Interviewer: What is the target, and where does the binder sit?

Designer: The target is sheep interleukin-8, a chemokine that attracts neutrophils. An antibody Fv is modelled against its C-terminal helix and the neighbouring strands and loops. All structures and binding effects here come from computation rather than measurement.

Interviewer: The target sequence is: AVLSRMSTELRCQCIKTHSTPFHPKFIKELRVIESGPHCENSEIIVKLTNGKEVCLDPKEKWVQKVVQAFLKRAEKQDP

The starting antibody, numbered sequentially along each chain, is: VH: QVQLVQSGAEVKKPGASVKVSCKASGYNATQRFHHWVRQAPGQGLEWMGYIFMRVSYIKYNEKFRGKATMTSDTSASTAYMELSSLRSDDTAVYYCARSAKEFDALDYWGQGTTVTVSS VL: DIVMTQSPSTLSASVGDRVTITCKASQDISDKLAWYQQKPGKAPKLLISDATTLQSGVPSRFSGSGSGTEFTLTISSLQPDDFATYFCQQDDDDPLTFGQGTKLEIK

In silico complex, binder last:
């Protein structure tokens, strides 16, 4: 029980975030993990077109712009 | 046929909370940005933030961070906004609105939900 | 935050008049400006997006112009249905911000 609880409380999926801005065209998939018992921070995880997954810091302005642009592109593609 | 229908008017005492709903129909709401905008009596419009439902990506106007909590239920095509620790200056009409695909202007609006906070 | 300043705050006019409402942005917002009409007790209605693009169903007597920091909404021949409050809104940078409004009243 203690090990299970400690394991859950320490398990943010993102250990570090990618800091170099990139163009939203390189994002293939995006998911958001809301804060909760496992992680006090909201997390943004993207799968890039090259297959790599990276975490983005939701508080960074460049991240906010890149995510908004990606979602706007997805919105335009919806019939 | 695009329609945003909001929950009914609320009267609350200071310190209470309220949750406003915005049900979308006539389009795929899960792939759209839905915004919240407030208008205090006799005043202009203030943008509060948006949610993109499918991934639950939320952006707050920092003025309202901590006051407003935005959520959604994608299976019900419904966006929600909860206002906490209500004060008299939270009295306003609260609108939900959808942004257009080709531009970020708000092309369809709900009818508004009046929230009145009085002792 | 980008401050949007409208002028005039109130405009009195007669049916048939040509009216002009100005919106000024505190920084260059290119063409990222929308105009809304709001009647008492009702939600705003989008008239113009991207400074000049007329929305479907909006009468052609409405037109928008401008770019950068100064924008204009023009009603070429005022009709009774046009007496309302008008708001500009920038969508260039978050937070989205609105002008304080221009109330168009019958003279």
């Amino acid at each position: 029980a203690v090990l299970s609880r400690m394991s859950t409380e320490l398990r943010c999926q993102c250990i570090k975030t990618h800091s170099t801005p990139f163009h939203p065209k390189f994002i293939k998939e995006l998911r958001v993990i809301e804060s909760g018992p496992h992680c006090e921070n909201s997390e943004i995880i993207v799968k890039l077109t090259n297959g790599k997954e990276v975490c983005l810091d939701p508080k960074e302005k460049w991240v906010q712009k890149v995510v908004q642009a990606f979602l706007k592109r997805a919105e335009k593609q919806d019939p | 046929q695009v329609q945003l229908v909001q929950s009914g008017a609320e009267v609350k005492k200071p310190g209470a909370s309220v949750k406003v709903s915005c049900k979308a129909s006539g389009y795929n709401a899960t792939q759209r940005f839905h915004h919240w905008v407030r208008q205090a009596p006799g005043q202009g419009l203030e943008w509060m933030g948006y949610i993109f439902m499918r991934v639950s990506y939320i952006k707050y106007n920092e003025k309202f961070r901590g006051k407003a909590t935005m959520t959604s239920d994608t299976s019900a095509s419904t966006a929600y906004m909860e206002l906490s620790s209500l004060r008299s200056d939270d009295t306003a009409v609260y609108y939900c609105a959808r942004s257009a695909k080709e531009f970020d202007a708000l092309d369809y609006w709900g009818q508004g939900t009046t929230v009145t906070v009085s002792s | 935050d980008i401050v949007m300043t409208q002028s005039p705050s109130t405009l009195s006019a007669s049916v048939g008049d040509r009216v002009t409402i100005t919106c000024k942005a505190s920084q260059d917002i290119s063409d990222k400006l929308a105009w809304y009409q709001q009647k008492p007790g009702k939600a705003p209605k989008l008239l113009i997006s991207d400074a000049t693009t007329l929305q479907s169903g909006v009468p052609s007597r409405f037109s928008g112009s401008g770019s950068g920091t100064e924008f204009t909404l023009t009603i070429s021949s005022l009709q009774p249905d046009d007496f309302a409050t008008y708001f500009c809104q920038q969508d260039d940078d978050d937070p989205l911000t609105f002008g304080q409004g221009t109330k168009l009243e019958i003279k």

In the first trial, is complex formation favoured or disfavoured by heavy-chain S56->N + F103->H?

Designer: Strongly disfavoured, the prediction says. Heavy-chain S56 in CDR-H2 only grazes target V32 and E34, while heavy-chain F103 in CDR-H3 makes a backbone hydrogen bond to target K72. The variant has no reliable pose, so contacts cannot explain the drop. The starting design remains the current lead.

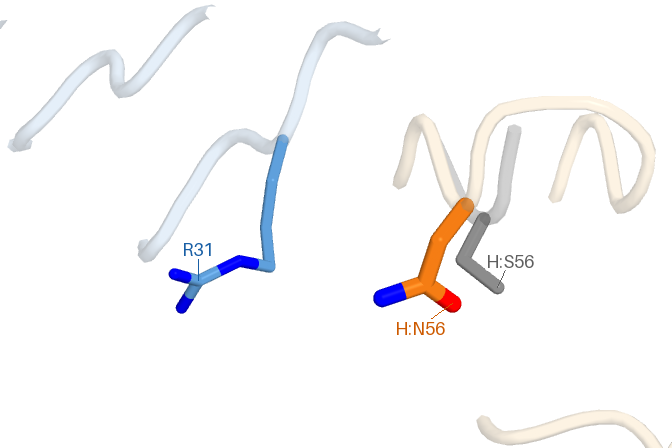
Heavy-chain S56->N near target R31, old binder overlaid on the new pose, with the old side chain gray, the new orange and target residues blue. Here and below, any dashes link polar atoms that lie close in one sampled model; the text counts only contacts that most of the models share.

Interviewer: What does light-chain T53->S + D92->R + D93->S do to binding?

Designer: It greatly weakens predicted binding. These CDR-L2 and CDR-L3 residues have no stable target contact beforehand, and afterwards the pose is uncertain. Removing two acids and adding an arginine may suit the lysine-rich target helix poorly.

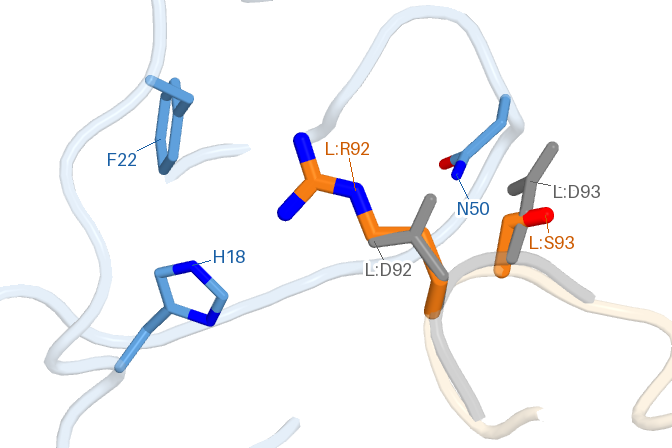
Light-chain D92->R + D93->S with target H18, F22 and N50, old binder overlaid on the new pose.

Interviewer: Does heavy-chain F33->N + Y57->F + D104->Y gain affinity?

Designer: No, predicted affinity falls sharply. Originally, heavy-chain F33 lies against target Q68, L71, K72 and E75, heavy-chain Y57 covers a hydrophobic patch, and heavy-chain D104 forms a salt bridge with target K72. No dependable pose remains, and the three effects cannot be separated.

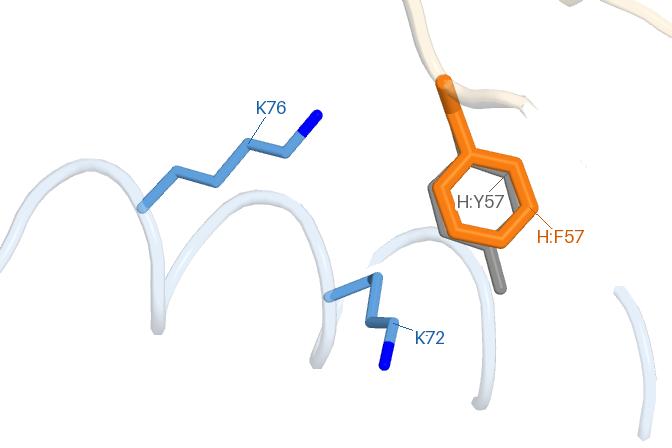
Heavy-chain Y57->F with target K72 and K76, old binder overlaid on the new pose.

Interviewer: Does heavy-chain F33->W + Y50->N + S56->R favour or disfavour the complex?

Designer: It strongly disfavours it in the model. The tryptophan keeps the phenylalanine's contacts, and the arginine pairs with target E34. However, heavy-chain position 50 loses its hydrogen bond and packing with target Q68, and heavy-chain R32 shifts its salt bridge from target E75 to D78. Those disturbances may outweigh the new charge pair.

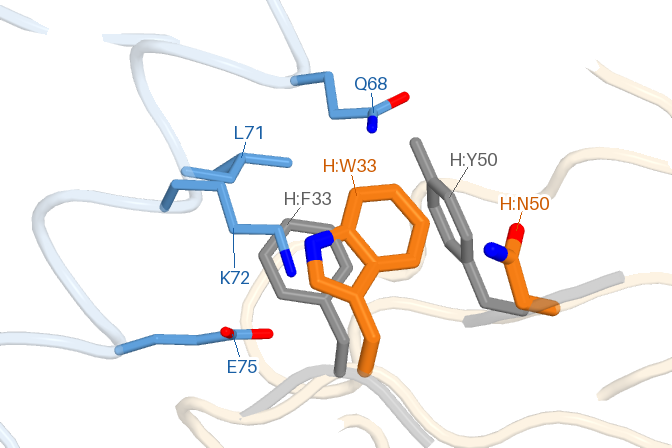
Heavy-chain F33->W + Y50->N with target Q68, L71, K72 and E75.

Interviewer: What does heavy-chain F33->Y alone do to binding?

Designer: It is predicted to weaken binding severely. The phenylalanine in CDR-H1 rests on the target helix, and with tyrosine no trustworthy pose emerges. Perhaps that spot offers the added hydroxyl neither room nor a partner.

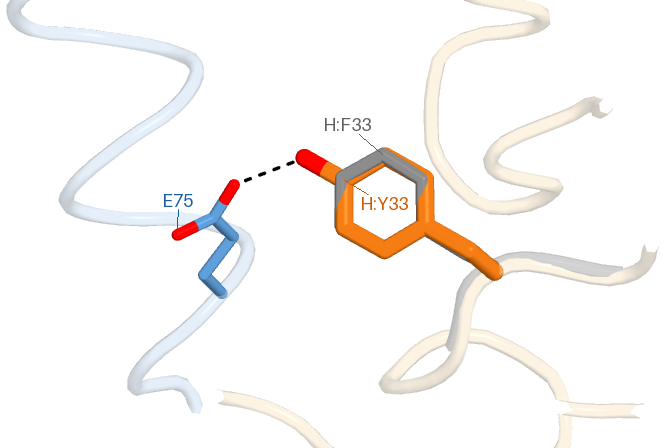
Heavy-chain F33->Y with target E75, old binder overlaid on the new pose.

Interviewer: Is heavy-chain Q31->S + R54->K a gain-of-affinity change?

Designer: Yes, predicted affinity improves, and this becomes the current lead. The serine touches target D78 as the glutamine does, and neither residue at heavy-chain position 54 makes lasting target contact. These contacts do not explain the gain.

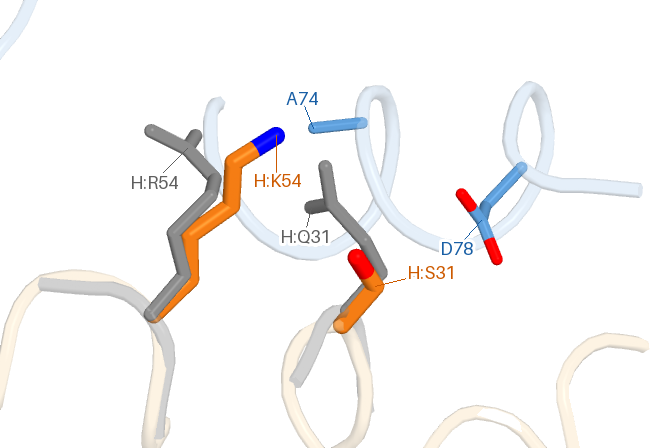
Heavy-chain Q31->S + R54->K with target A74 and D78.

Interviewer: On this background, is complex formation favoured or disfavoured by heavy-chain S56->N + F103->H?

Designer: Heavily disfavoured again, by prediction. In the current lead, heavy-chain S56 hydrogen-bonds to target E34 and heavy-chain F103 just brushes target K72. The variant cannot be placed reliably, so its contacts are unknown.

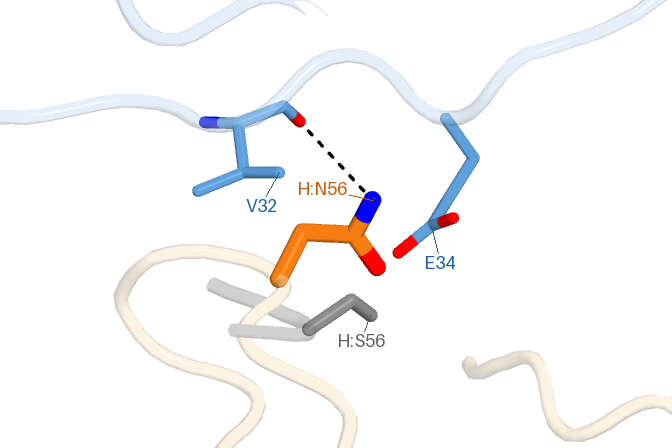
Heavy-chain S56->N with target V32 and E34.

Interviewer: What does heavy-chain S56->N + A100->G do to binding?

Designer: Nothing notable; predicted binding holds steady, and the current lead stays. The asparagine keeps the hydrogen bond to target E34 and adds packing, while the glycine preserves a backbone hydrogen bond to target K72. Heavy-chain E102 gains a salt bridge with target K76, perhaps offset by lost packing on target Q68.

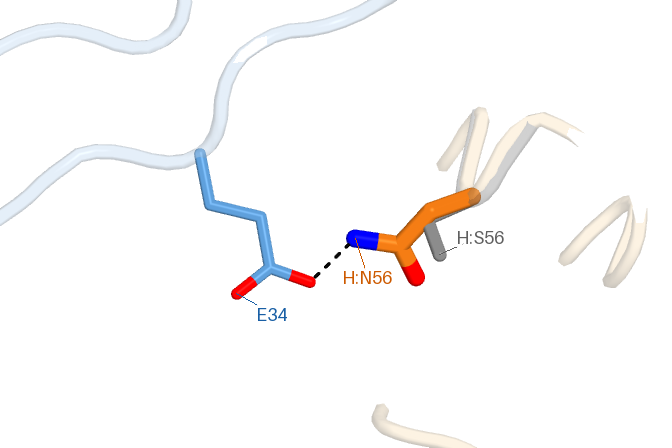
Heavy-chain S56->N with target E34.

Interviewer: Does heavy-chain S56->N + A100->G + F103->H raise affinity?

Designer: Yes, computed affinity improves slightly, and all three changes enter the current lead. The asparagine and glycine behave as in the previous trial, and the histidine makes a backbone hydrogen bond to target K72. Only the glycine separates this from the heavily disfavoured pair, so its flexibility or small size may let CDR-H3 accommodate the histidine.

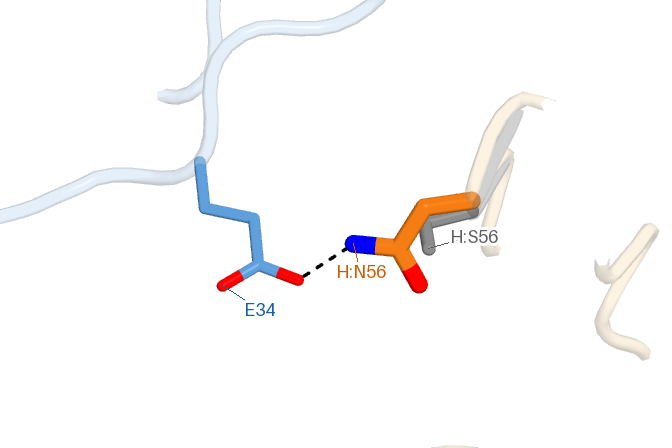
Heavy-chain S56->N beside target E34.

Interviewer: Is the complex favoured or disfavoured by light-chain D94->T?

Designer: Slightly favoured in the prediction, making this the current lead. Both side chains merely skim target K61 and Q68 from CDR-L3, so the contacts offer no clear reason.

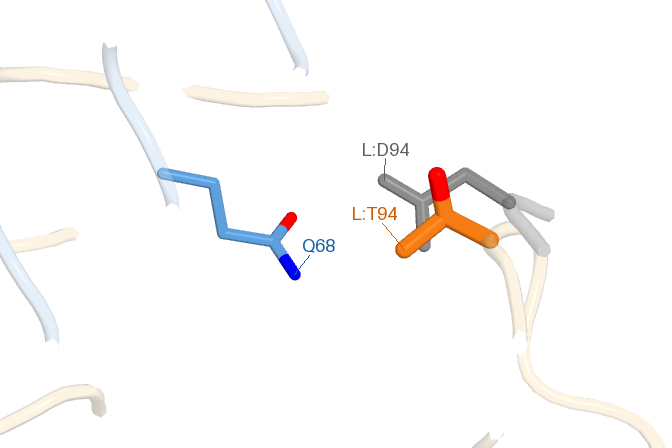
Light-chain D94->T with target Q68.

Interviewer: What does heavy-chain S31->R + N56->G do to binding?

Designer: Modelled binding stays about level, so neither is kept. The arginine still touches target D78 and adds a hydrogen bond to the backbone of target A74, while the glycine gives up the contacts with target E34. Gains and losses may cancel.

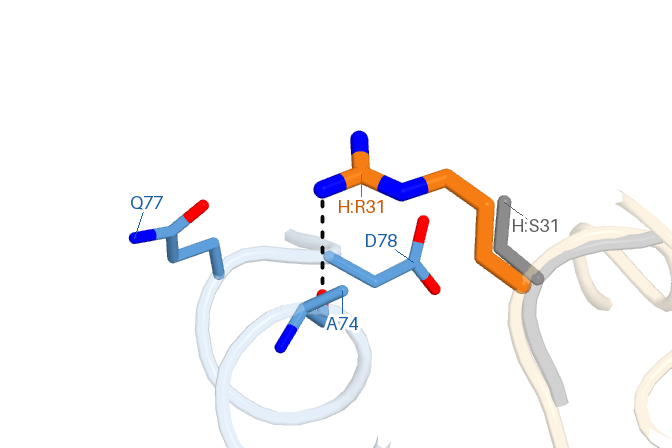
Heavy-chain S31->R with target A74, Q77 and D78.

Interviewer: Is heavy-chain G100->A + light-chain K32->N a gain-of-affinity change?

Designer: No, it greatly reduces predicted affinity. The glycine's backbone bonds to target K72, the lysine has no persistent target contact, and the variant lacks a credible pose. This fits the idea that heavy-chain H103 needs the glycine nearby, though the light-chain change may contribute.

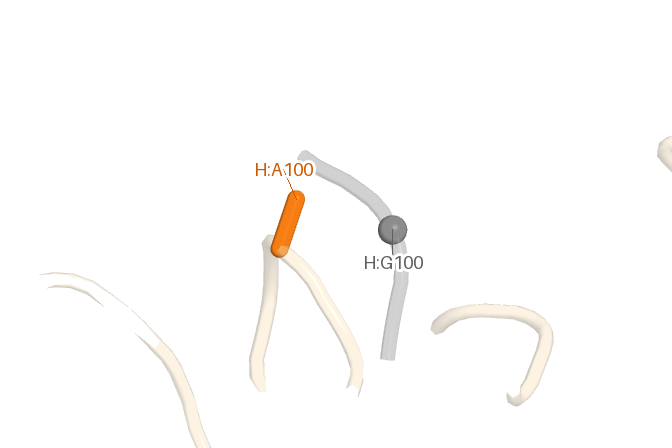
Heavy-chain G100->A, old binder overlaid on the new pose, with no target residue close enough to draw.

Interviewer: Does heavy-chain V55->F + E102->L favour or disfavour complex formation?

Designer: It is expected to disfavour it strongly. The phenylalanine adds target F70 to the valine's contacts with target L30 and L71. The leucine still touches target K76 but cannot form the glutamate's salt bridge, and heavy-chain F33, Y57 and K59 each lose a contact. Lost charge, added bulk or both could be responsible.

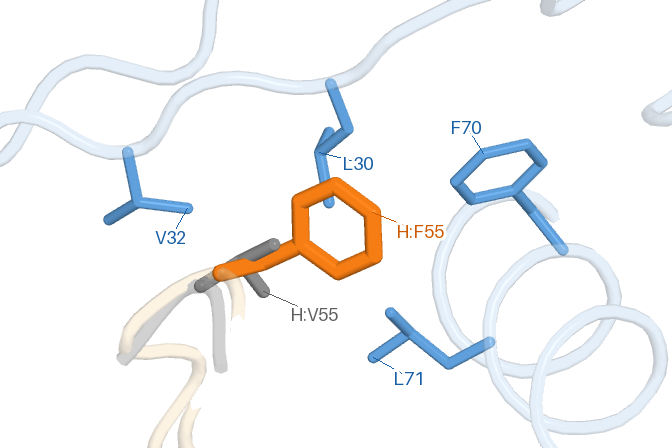
Heavy-chain V55->F with target L30, V32, F70 and L71.

Interviewer: What does heavy-chain Y57->V do to binding?

Designer: It weakens predicted binding. The tyrosine spans target V32 and I44 on the strands and V67 and L71 on the helix, whereas valine reaches only the helix pair. Heavy-chain N56 also stops packing against target E34. The patch seems to need reach as well as hydrophobicity.

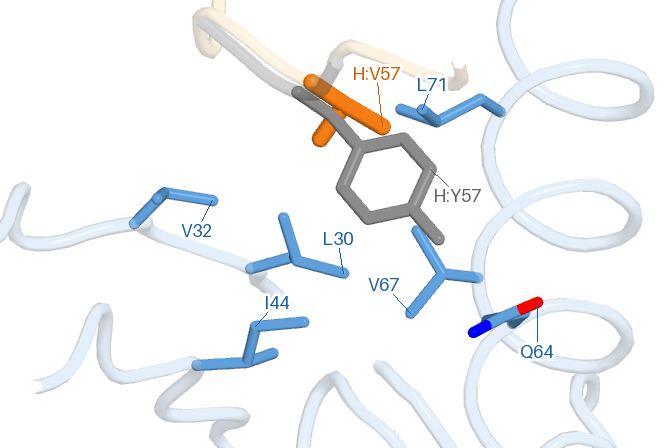
Heavy-chain Y57->V with target L30, V32, I44, Q64, V67 and L71.

Interviewer: Is heavy-chain R32->K a gain-of-affinity substitution?

Designer: No, computed affinity drops steeply. The arginine lies against target E75 and forms a salt bridge with it; with lysine, the pose is unresolved. Since both are positive, arginine's longer reach and broader hydrogen-bonding group probably matter.

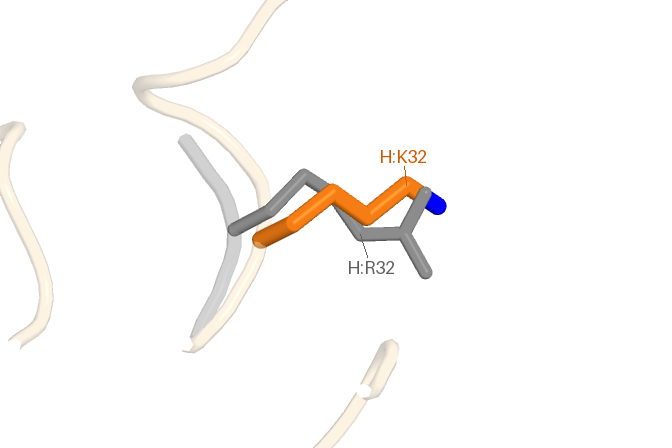
Heavy-chain R32->K, old binder overlaid on the new pose, with no target residue near enough to show.

Interviewer: Is complex formation favoured or disfavoured by heavy-chain N56->M + E102->Y?

Designer: Disfavoured, in the model. The methionine loses the hydrogen bond to target E34, and the tyrosine touches target K76 without a salt bridge. Heavy-chain F33 also loses its packing on target Q68 and its backbone bond to target E75. The larger side chains apparently fail to make up for the polar links.

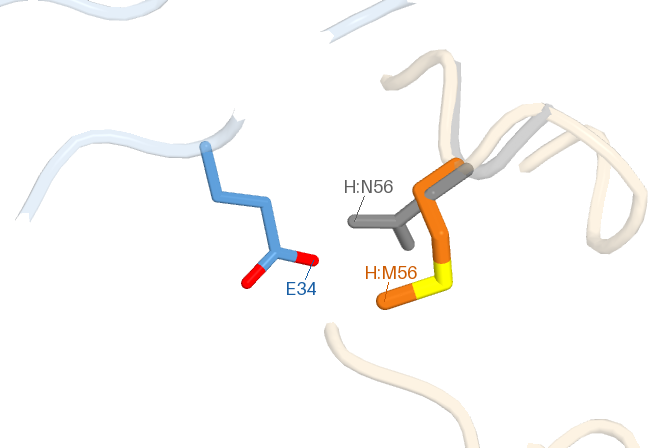
Heavy-chain N56->M with target E34.

Interviewer: What does heavy-chain Y50->T + N56->H do to binding?

Designer: It weakens modelled binding. The histidine retains the asparagine's contacts with target E34, but the short threonine loses the tyrosine's hydrogen bond and packing with target Q68. That loss is the likelier cause, despite new contacts elsewhere, although neither change is tested alone.

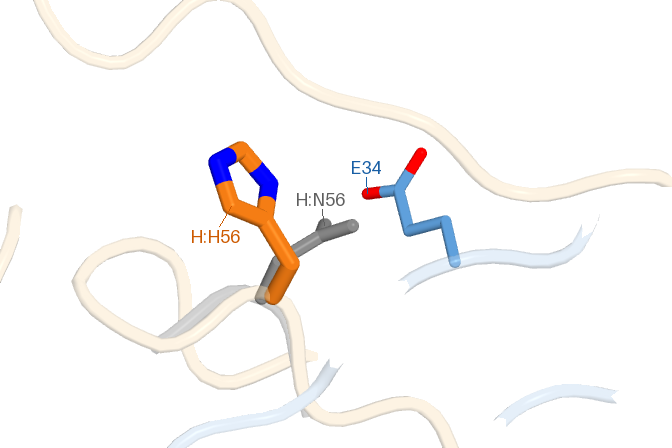
Heavy-chain N56->H with target E34.

Interviewer: Does heavy-chain F33->Y + heavy-chain N56->H + light-chain D93->Y increase affinity?

Designer: No, predicted affinity is far lower. In the current lead, the phenylalanine sits on the target helix, the asparagine bonds to target E34, and the aspartate grazes target K61 and K65. The variant gives no reliable pose, echoing heavy-chain F33->Y alone, though the other changes may add to the effect.

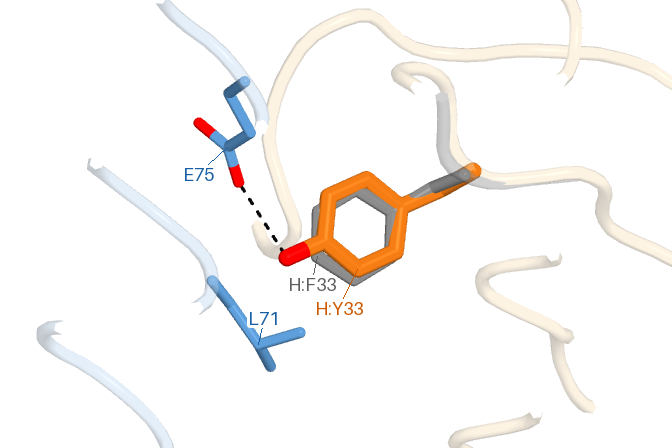
Heavy-chain F33->Y with target L71 and E75, old binder overlaid on the new pose.

Interviewer: Which design ranks best overall?

Designer: The one carrying heavy-chain Q31->S + R54->K + S56->N + A100->G + F103->H and light-chain D94->T. It is predicted to bind far better than the start, with a confidently modelled interface. Its sequence is: VH: QVQLVQSGAEVKKPGASVKVSCKASGYNATSRFHHWVRQAPGQGLEWMGYIFMKVNYIKYNEKFRGKATMTSDTSASTAYMELSSLRSDDTAVYYCARSGKEHDALDYWGQGTTVTVSS VL: DIVMTQSPSTLSASVGDRVTITCKASQDISDKLAWYQQKPGKAPKLLISDATTLQSGVPSRFSGSGSGTEFTLTISSLQPDDFATYFCQQDDDTPLTFGQGTKLEIK

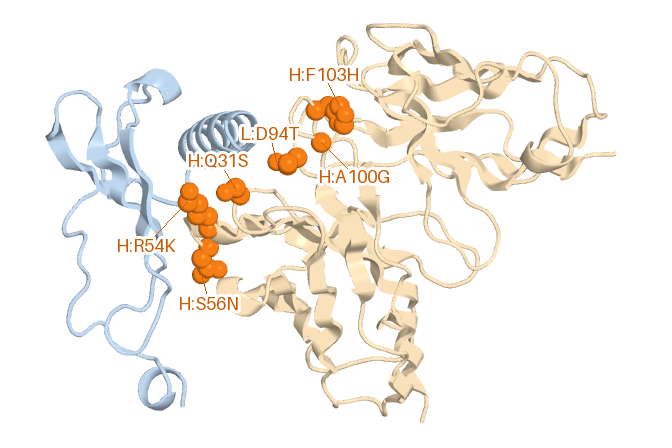
The final complex, target pale blue and binder pale orange, with side chains that differ from the start as orange spheres.

Interviewer: What does this target want from a binder?

Designer: The predictions favour a heavy-chain interface with an aromatic centre: F33 on the target helix, Y50 at target Q68, F52 and the compact V55 on target L71, and Y57 spanning helix and strands.

Around it, they favour complementary polar groups. Heavy-chain R32, E102 and D104 pair with target E75, K76 and K72 respectively, and heavy-chain N28, N56 and K59 hydrogen-bond to target D78, E34 and Q64. Heavy-chain H103 is favoured only alongside G100.

They argue against tyrosine at heavy-chain position 33, lysine at 32 and valine at 57. Less certainly, because the evidence comes from combined changes, they also discourage shrinking heavy-chain Y50 or removing the acids that face the target's lysines.